Side-chain replacements in a minibinder for an Intestinimonas nucleoside-triphosphatase

Target, a nucleoside-triphosphatase from Intestinimonas, possibly a single domain: MGKSTALDRTVELLGVWPGGFRTGFAPDRTRLCLWPAWERPDWSEACTVARLADGRLTGDPAAFDRLGPAILRESLSWARLLVLDELGWLEAGAPAFQGAVRAFLAGPVPVLGVVKPPHERRGTWLEGLVDTPGGTLVEVDLDNRSNLPAFLATRLRAALGPGEITGELGNEP

Starting design, an 83-residue minibinder: NLKKFYKIKKKVLEEYLENFKKIFKKLRKEFNETLKELKKKGASKETIEDFEELPGGLQALFPKKYQYYKKELKEVKKKLKKQ

In silico complex, binder last:
Amino acid sequence: MGKSTALDRTVELLGVWPGGFRTGFAPDRTRLCLWPAWERPDWSEACTVARLADGRLTGDPAAFDRLGPAILRESLSWARLLVLDELGWLEAGAPAFQGAVRAFLAGPVPVLGVVKPPHERRGTWLEGLVDTPGGTLVEVDLDNRSNLPAFLATRLRAALGPGEITGELGNEP
Amino acid sequence: NLKKFYKIKKKVLEEYLENFKKIFKKLRKEFNETLKELKKKGASKETIEDFEELPGGLQALFPKKYQYYKKELKEVKKKLKKQ
């Protein structure tokens, strides 16, 4: 798909440590994990938000509700940019996760997020999410994916302010 | 190029300032509604505590960001008009 690669390049071009979270499958490929975007992937059981069993990927709403608000709360004290990668259906039963995400999308901190396409969002908690004021939706396709990181970085840099970018490059991920 | 950067920055700043009060009001309402749901469904104490801290933290950021964006928009307009 390439969405996470475009996101990674956008953050690299901006040169800031993002708040927010990322998701990915653990090396065993049976667990989907969610971890702070400013840290290396964490494959522990504590970061597991979904499990693949018998060909079915089943989310754990309690894990989403525990991890999302905690990570986003920690982001508040320092983050000038939030990364939310990726928002999908697995969070459907997790109201604190959903509420925290909606609050940050409505809040003053710029957000760079990855969401499912429009037809996959209909009828889910994702419906209407990209209509949050101040948001910009850009679909990744074969025609724009090589230029997308520079475009997104330009829009986000305008929102960040010059001094904030300079001060953040010294920190470790 | 520099001119295009300032045009983009102007648009972003105007969007933030235009929607500022609506965003803040909607945030408060949505937090209160979600908190009721969490308590009704028996969410863990830790989850409720982490969620409850979000409104205060976000609220504290709005005044500082609003004044910063307002100042920045004024400067961007000066740079675009002096050309």
């Amino acid at each position: 798909m390439g969405k996470s690669t475009a996101l990674d390049r956008t953050v690299e071009l901006l040169g800031v440590w993002p708040g927010g979270f990322r998701t990915g499958f653990a090396p065993d490929r049976t667990r989907l994990c969610l971890w702070p975007a400013w840290e290396r992937p964490d494959w522990s059981e504590a970061c597991t938000v979904a499990r693949l069993a018998d060909g079915r990927l089943t989310g754990d709403p309690a894990a989403f509700d525990r991890l999302g608000p905690a990570i986003l709360r920690e982001s508040l004290s320092w983050a000038r940019l939030l990364v939310l990668d990726e928002l999908g259906w697995l969070e459907a039963g997790a109201p604190a996760f959903q509420g925290a995400v909606r609050a940050f999308l409505a809040g003053p901190v710029p957000v760079l997020g990855v969401v499912k396409p429009p037809h996959e969002r209909r009828g889910t908690w994702l419906e209407g999410l990209v209509d949050t004021p101040g948001g910009t939706l850009v679909e990744v396709d074969l025609d724009n994916r090589s230029n997308l990181p520079a475009f997104l970085a330009t829009r986000l840099r305008a929102a960040l302010g010059p001094g904030e970018i300079t001060g953040e490059l010294g920190n470790e991920p | 190029n520099l001119k295009k950067f300032y045009k983009i920055k102007k648009k972003v700043l105007e969007e933030y300032l235009e929607n500022f009060k609506k965003i803040f009001k909607k945030l408060r309402k949505e937090f209160n509604e979600t908190l009721k749901e969490l308590k009704k469904k028996g969410a863990s104490k830790e989850t409720i505590e982490d969620f409850e801290e979000l409104p205060g933290g976000l609220q504290a950021l709005f005044p500082k960001k609003y004044q910063y964006y307002k100042k920045e928009l004024k400067e961007v307009k000066k740079k675009l008009k002096k050309q």

The site spans the target helices bearing Arg73, Ala103 and Ala158, along with loops around Pro108, Pro133 and Gly161. All structures here are modeled, and every statement about binding is a prediction drawn from them, not a measurement. The starting design, which has no reliable bound position, serves as the current lead at the outset.

In step 1, Lys65Tyr + Gln83Leu greatly improves predicted affinity for the target. Tyr65, in the binder's second helix, rests against target Pro108, Gly161, Ile165 and Thr166, while the terminal Leu83 makes no lasting contact. An aromatic ring plausibly suits this largely nonpolar patch better than a charged lysine, though the replacements are not tested separately. Both are carried forward.

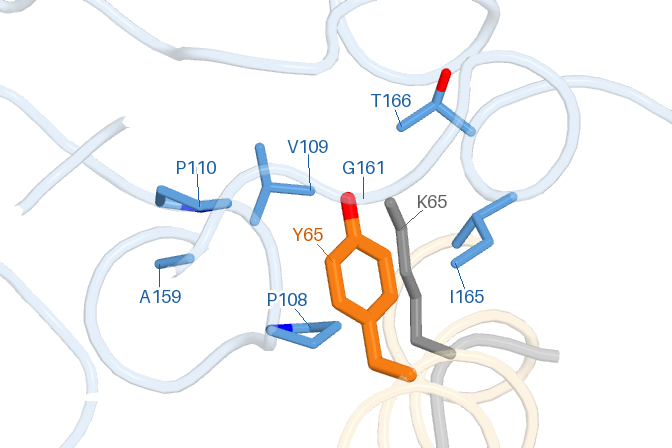
Lys65Tyr near target Pro108, Gly161 and Ile165, with the old side chain gray, the new one orange and target residues blue. Dashes in these pictures mark polar contacts in a single prediction; the text follows the consensus of the predictions, so the two can differ.

In step 2, Gly57Leu + Leu61Phe is a large predicted loss for binding. In the second helix, Gly57 only grazes target Leu76, whereas Leu57 meets target Arg73. Phe61 trades the leucine's contact with target Pro108 for Leu76 and Ser77, and the salt bridge from binder Glu15 to target Arg155 disappears. The added bulk may shift the binder's seating. The lead is unchanged.

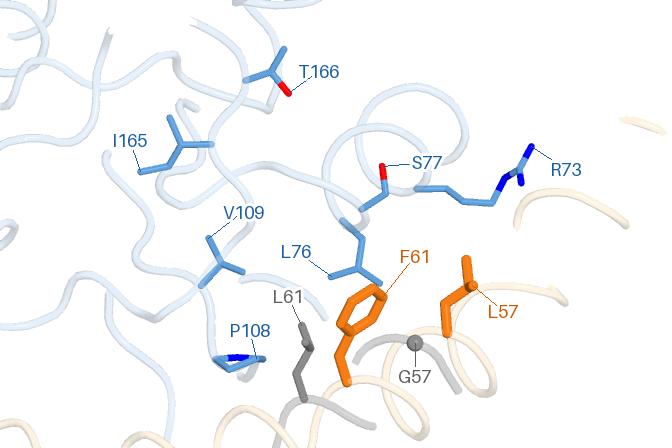
Gly57Leu and Leu61Phe near target Arg73, Leu76, Ser77 and Pro108.

In step 3, the Glu30Ile + Leu61Asn form is predicted to grip the target far less tightly. Ile30, in the first helix, lies against target Gly99, Arg102 and Ala103, where glutamate merely brushed Arg102. Asn61, however, gives up target Pro108 and scarcely reaches Leu76. Losing that nonpolar contact may outweigh the new packing. The pair is dropped.

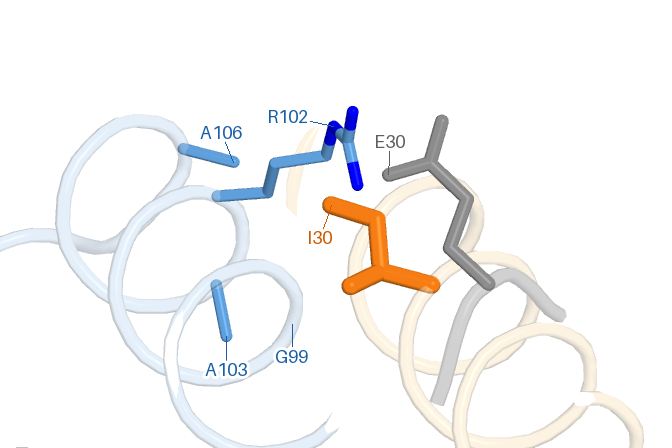
Glu30Ile near target Gly99, Arg102 and Ala103.

In step 4, the complex with the Ile23Arg + Glu30Ile variant is predicted to be tighter than that of the current lead. Arg23, in the first helix, keeps the isoleucine's contact with target Ala106, adds Thr132 and hydrogen-bonds to the backbone of Gly107 and Pro133. Its long side chain ends in hydrogen-bond donors well suited to loop carbonyls. Ile30 again covers target Gly99, Arg102 and Ala103. Either replacement may contribute, and both join the lead.

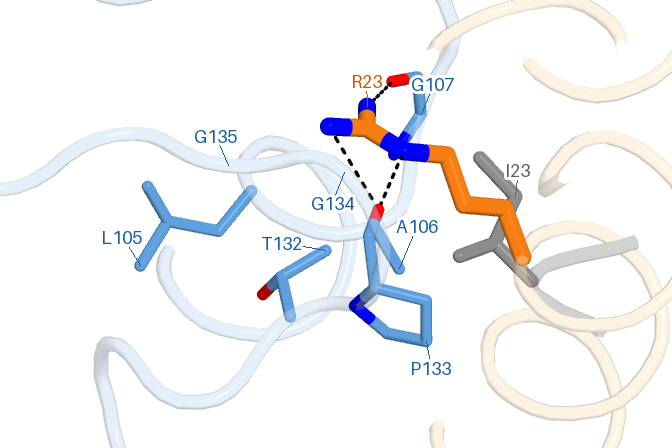
Ile23Arg near target Ala106, Gly107, Thr132 and Pro133.

In step 5, Phe20Trp + Leu38Trp is predicted to be very harmful to binding. Both lie in the first helix. Trp20 loses the phenylalanine's faint contact with target Pro108, and Trp38 reaches only what leucine already did, target Pro95 and Ala96. Binder Asn19, Arg23 and Phe51 also shed contacts, suggesting that the larger rings disturb the fit. Neither is kept.

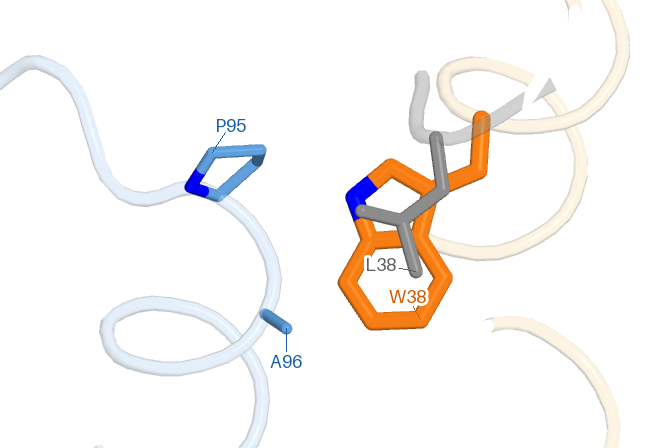
Leu38Trp near target Pro95 and Ala96.

In step 6, Glu53Asp + Tyr65Phe is expected to leave the binder holding the target less tightly. Glu53, in the second helix, packs against target Arg73 and forms a salt bridge with it, but the shorter aspartate hardly reaches it. Phe65 retains the tyrosine's contacts with target Pro108, Val109, Gly161 and Pro162. The lost charge pair is the likelier cause, although a role for the hydroxyl is not excluded. The lead stands.

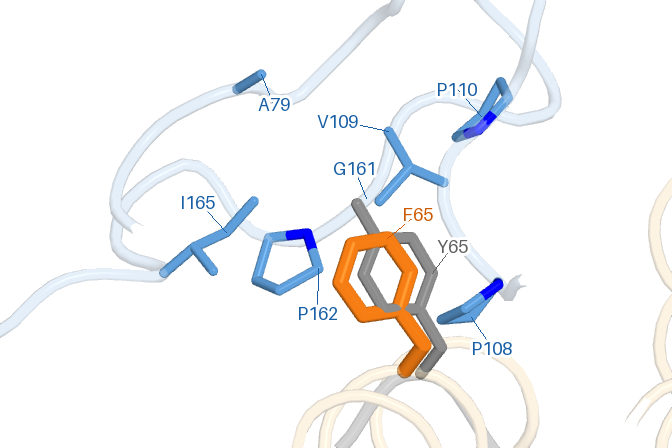
Tyr65Phe near target Pro108, Val109, Gly161 and Pro162.

In step 7, Leu27Phe + Phe31Asp weakens predicted affinity. In the first helix, Phe27 meets target Ala103 just as leucine did, and position 31 has no steady target contact in either form. Binder Leu61 loses target Pro108. These contacts explain little, but exchanging a ring for a charge could unsettle the binder's own packing. Both are discarded.

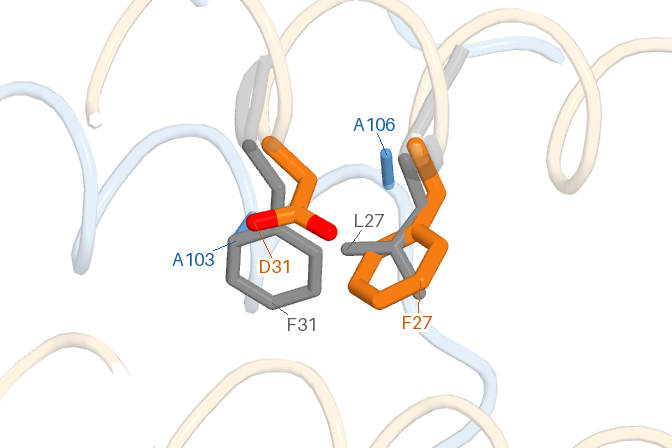
Leu27Phe and Phe31Asp near target Ala103 and Ala106.

In step 8, Leu54Tyr + Leu61Glu is a predicted loss for binding. Tyr54, in the second helix, keeps the leucine's contacts with target Arg73, Ala100 and Phe104 and adds packing and a backbone hydrogen bond at Pro69. Glu61 still meets target Pro108 and adds Leu76, but puts a charge against nonpolar side chains. That mismatch may be costly, as may binder Glu53 no longer packing on target Arg73. The lead remains as it was.

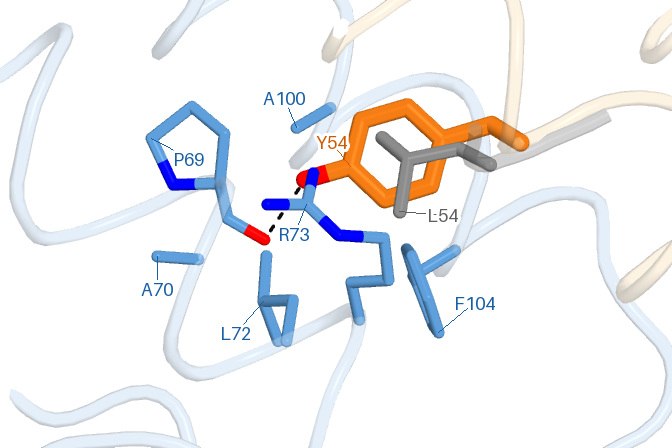
Leu54Tyr near target Pro69, Arg73, Ala100 and Phe104.

In step 9, the Asn19Ile + Leu58His form has a much weaker predicted grip on the target. Ile19, in the first helix, keeps target Pro133 but loses Gly134. Leu58, in the second, sits against target Leu76, Ala103 and Phe104, and histidine lets go of Ala103. A polar ring is probably a poor match for this hydrophobic surface. The pair is not retained.

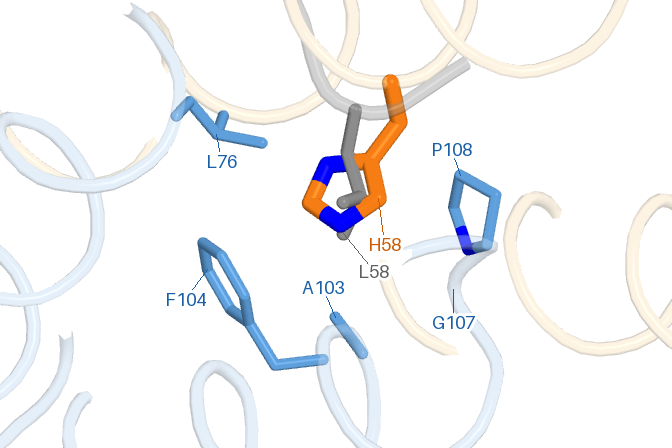
Leu58His near target Leu76, Ala103 and Phe104.

In step 10, the Ile30Met + Glu37Lys variant forms a complex predicted to be far weaker than that of the current lead. Along the first helix, Met30 holds target Arg102 but loses Gly99 and Ala103, and Lys37 abandons the glutamate's contact with target Pro95. Compact, branched isoleucine may cover these small residues better than flexible methionine. The lead is unchanged.

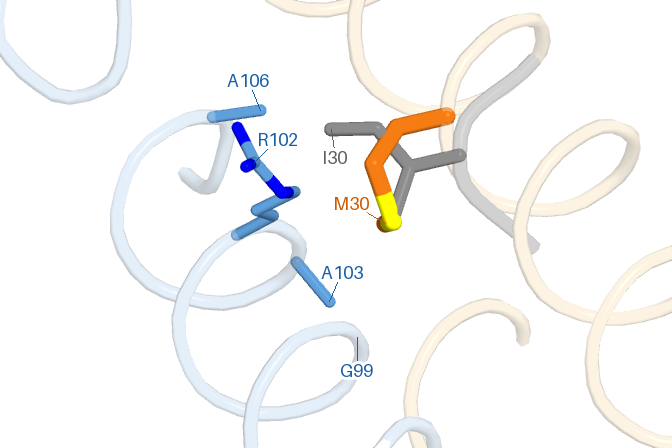
Ile30Met near target Gly99, Arg102 and Ala103.

In step 11, Phe20Leu + Leu27Ile is harmful to modeled binding. Leu20 loses the light touch on target Pro108, Ile27 moves from target Ala103 to Ala106, and binder Phe5 parts from target Thr154. Such conservative changes may matter through the shape of the first helix's packing, but the contacts give no firm explanation. Neither is carried forward.

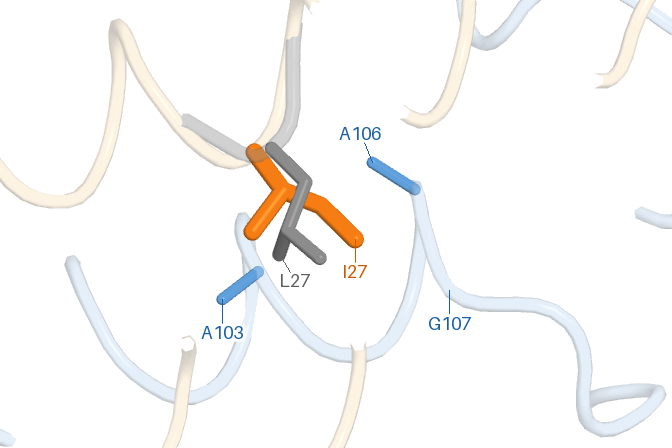
Leu27Ile near target Ala103 and Ala106.

In step 12, Leu54Glu + Tyr68Leu is expected to leave the binder more loosely bound. Glu54 keeps target Arg73 and Phe104 but loses Ala100, and it forms no salt bridge to offset placing a charge beside a hydrophobic ring. Leu68, farther along the second helix, keeps target Gly161 and Pro162 and adds Ile165, while binder Tyr65 and Tyr69 lose contacts nearby. Either change could be responsible, and both are dropped.

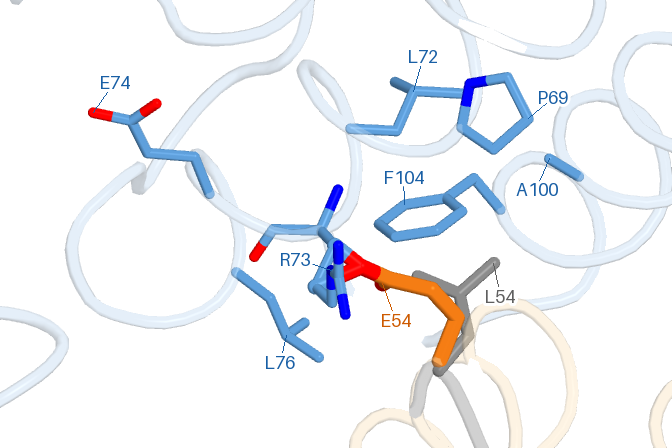
Leu54Glu near target Arg73, Ala100 and Phe104.

In step 13, Ile8Ser + Lys9Ile lowers predicted affinity. Early in the first helix, the small, polar Ser8 loses the isoleucine's contact with target Thr154, while Ile9 meets target Ala158 as lysine did. Binder Val12 also leaves target Ala159, so thinner packing along this target helix is a plausible cause. The lead stands.

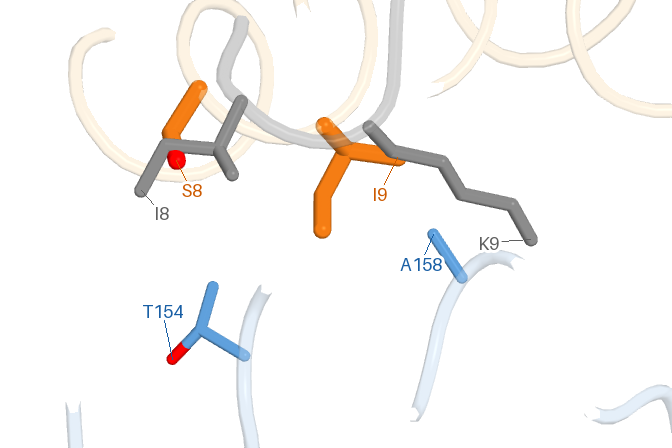
Ile8Ser and Lys9Ile near target Thr154 and Ala158.

In step 14, Glu37Gln + Phe51Glu is a large loss for computed binding. Gln37 retains only a trace of the contact with target Pro95. Phe51, in the second helix, covers target Gly99 and Ala100, whereas Glu51 meets Ala96 instead. These small residues offer a ring a flat surface but give a carboxylate no charged partner, which may account for the result. Neither replacement is kept.

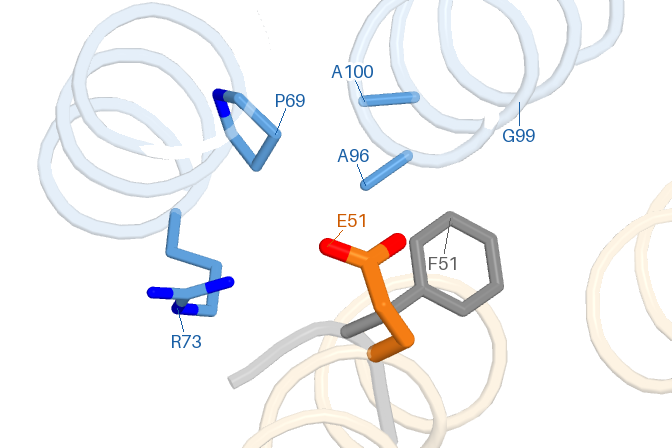
Phe51Glu near target Ala96, Gly99 and Ala100.

In step 15, the Gly57Leu + Phe62Ala form is predicted to grip the target more tightly. Leu57 now rests on target Leu76, which glycine only grazed. Ala62, also in the second helix, keeps target Pro108 but gives up Gly107. Binder Lys26 gains a hydrogen bond to target Thr132, and binder Tyr65 reaches target Ile165. Removing the ring may let the binder settle closer. The contrast with step 2 suggests that the effect of Leu57 depends on its surroundings. Both replacements enter the lead.

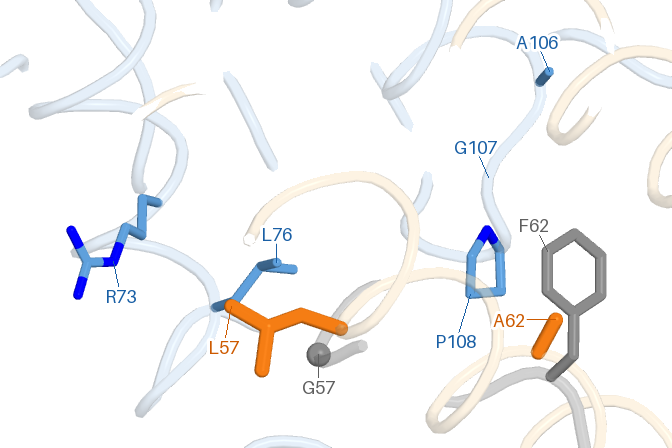
Gly57Leu and Phe62Ala near target Leu76, Gly107 and Pro108.

In step 16, the complex with the Ile8Leu + Leu61Asn variant is predicted to be much weaker than that of the current lead. Leu8 packs on target Thr154 and Arg155, which isoleucine only skims in this lead. Asn61 again loses target Pro108, and the binder's Leu57 contact and Lys26 hydrogen bond both vanish. The echo of step 3 points toward the asparagine without isolating it. The pair is discarded.

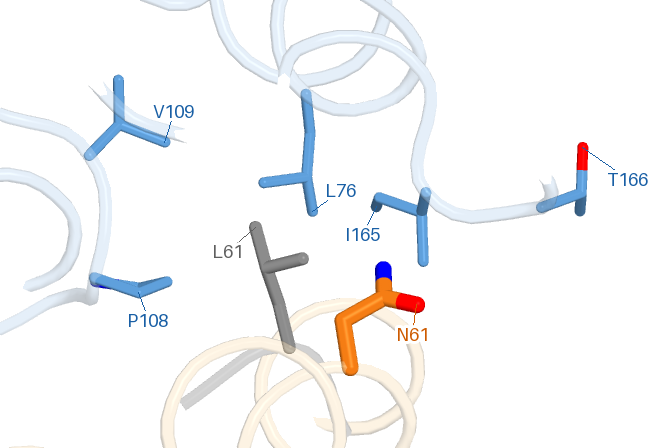
Leu61Asn near target Leu76, Pro108 and Ile165.

The best design is the lead from step 15, carrying Ile23Arg + Glu30Ile + Gly57Leu + Phe62Ala + Lys65Tyr + Gln83Leu. Its interface is modeled with confidence, and its predicted binding is far better than that of the starting design.

Final design: NLKKFYKIKKKVLEEYLENFKKRFKKLRKIFNETLKELKKKGASKETIEDFEELPGLLQALAPKYYQYYKKELKEVKKKLKKL

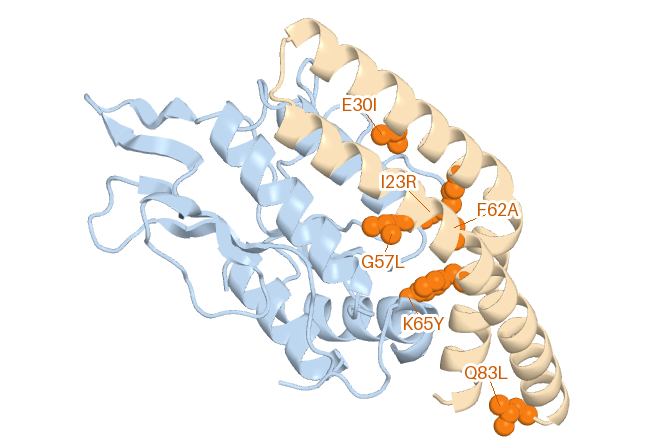
The whole final complex, with the target pale blue, the binder pale orange and side chains that differ from the start as orange spheres.

The predictions favor a mostly nonpolar binder face with well-placed polar groups, although paired replacements leave individual contributions uncertain. Leucines at binder positions 54, 57 and 58 cover the patch around target Leu76 and Phe104, while Leu27, Ile30 and Phe51 cover the stretch from target Gly99 to Ala106. Around target Pro108, the favored arrangement is leucine at binder position 61, a small residue at 62 and an aromatic ring at 65. Binder Phe5, Val12, Tyr68 and Tyr69 extend the packing along target Thr154 to Ile165.

The favored polar groups are long enough to reach a partner: binder Arg23 for the target's loop backbone, Lys26 for target Thr132, and Glu53, alongside Asp50, for target Arg73. The predictions argue against polar or charged side chains at binder positions 8, 31, 51, 54, 58 and 61, a shorter acid at 53, and larger rings at 20, 27, 38, 54 and 61.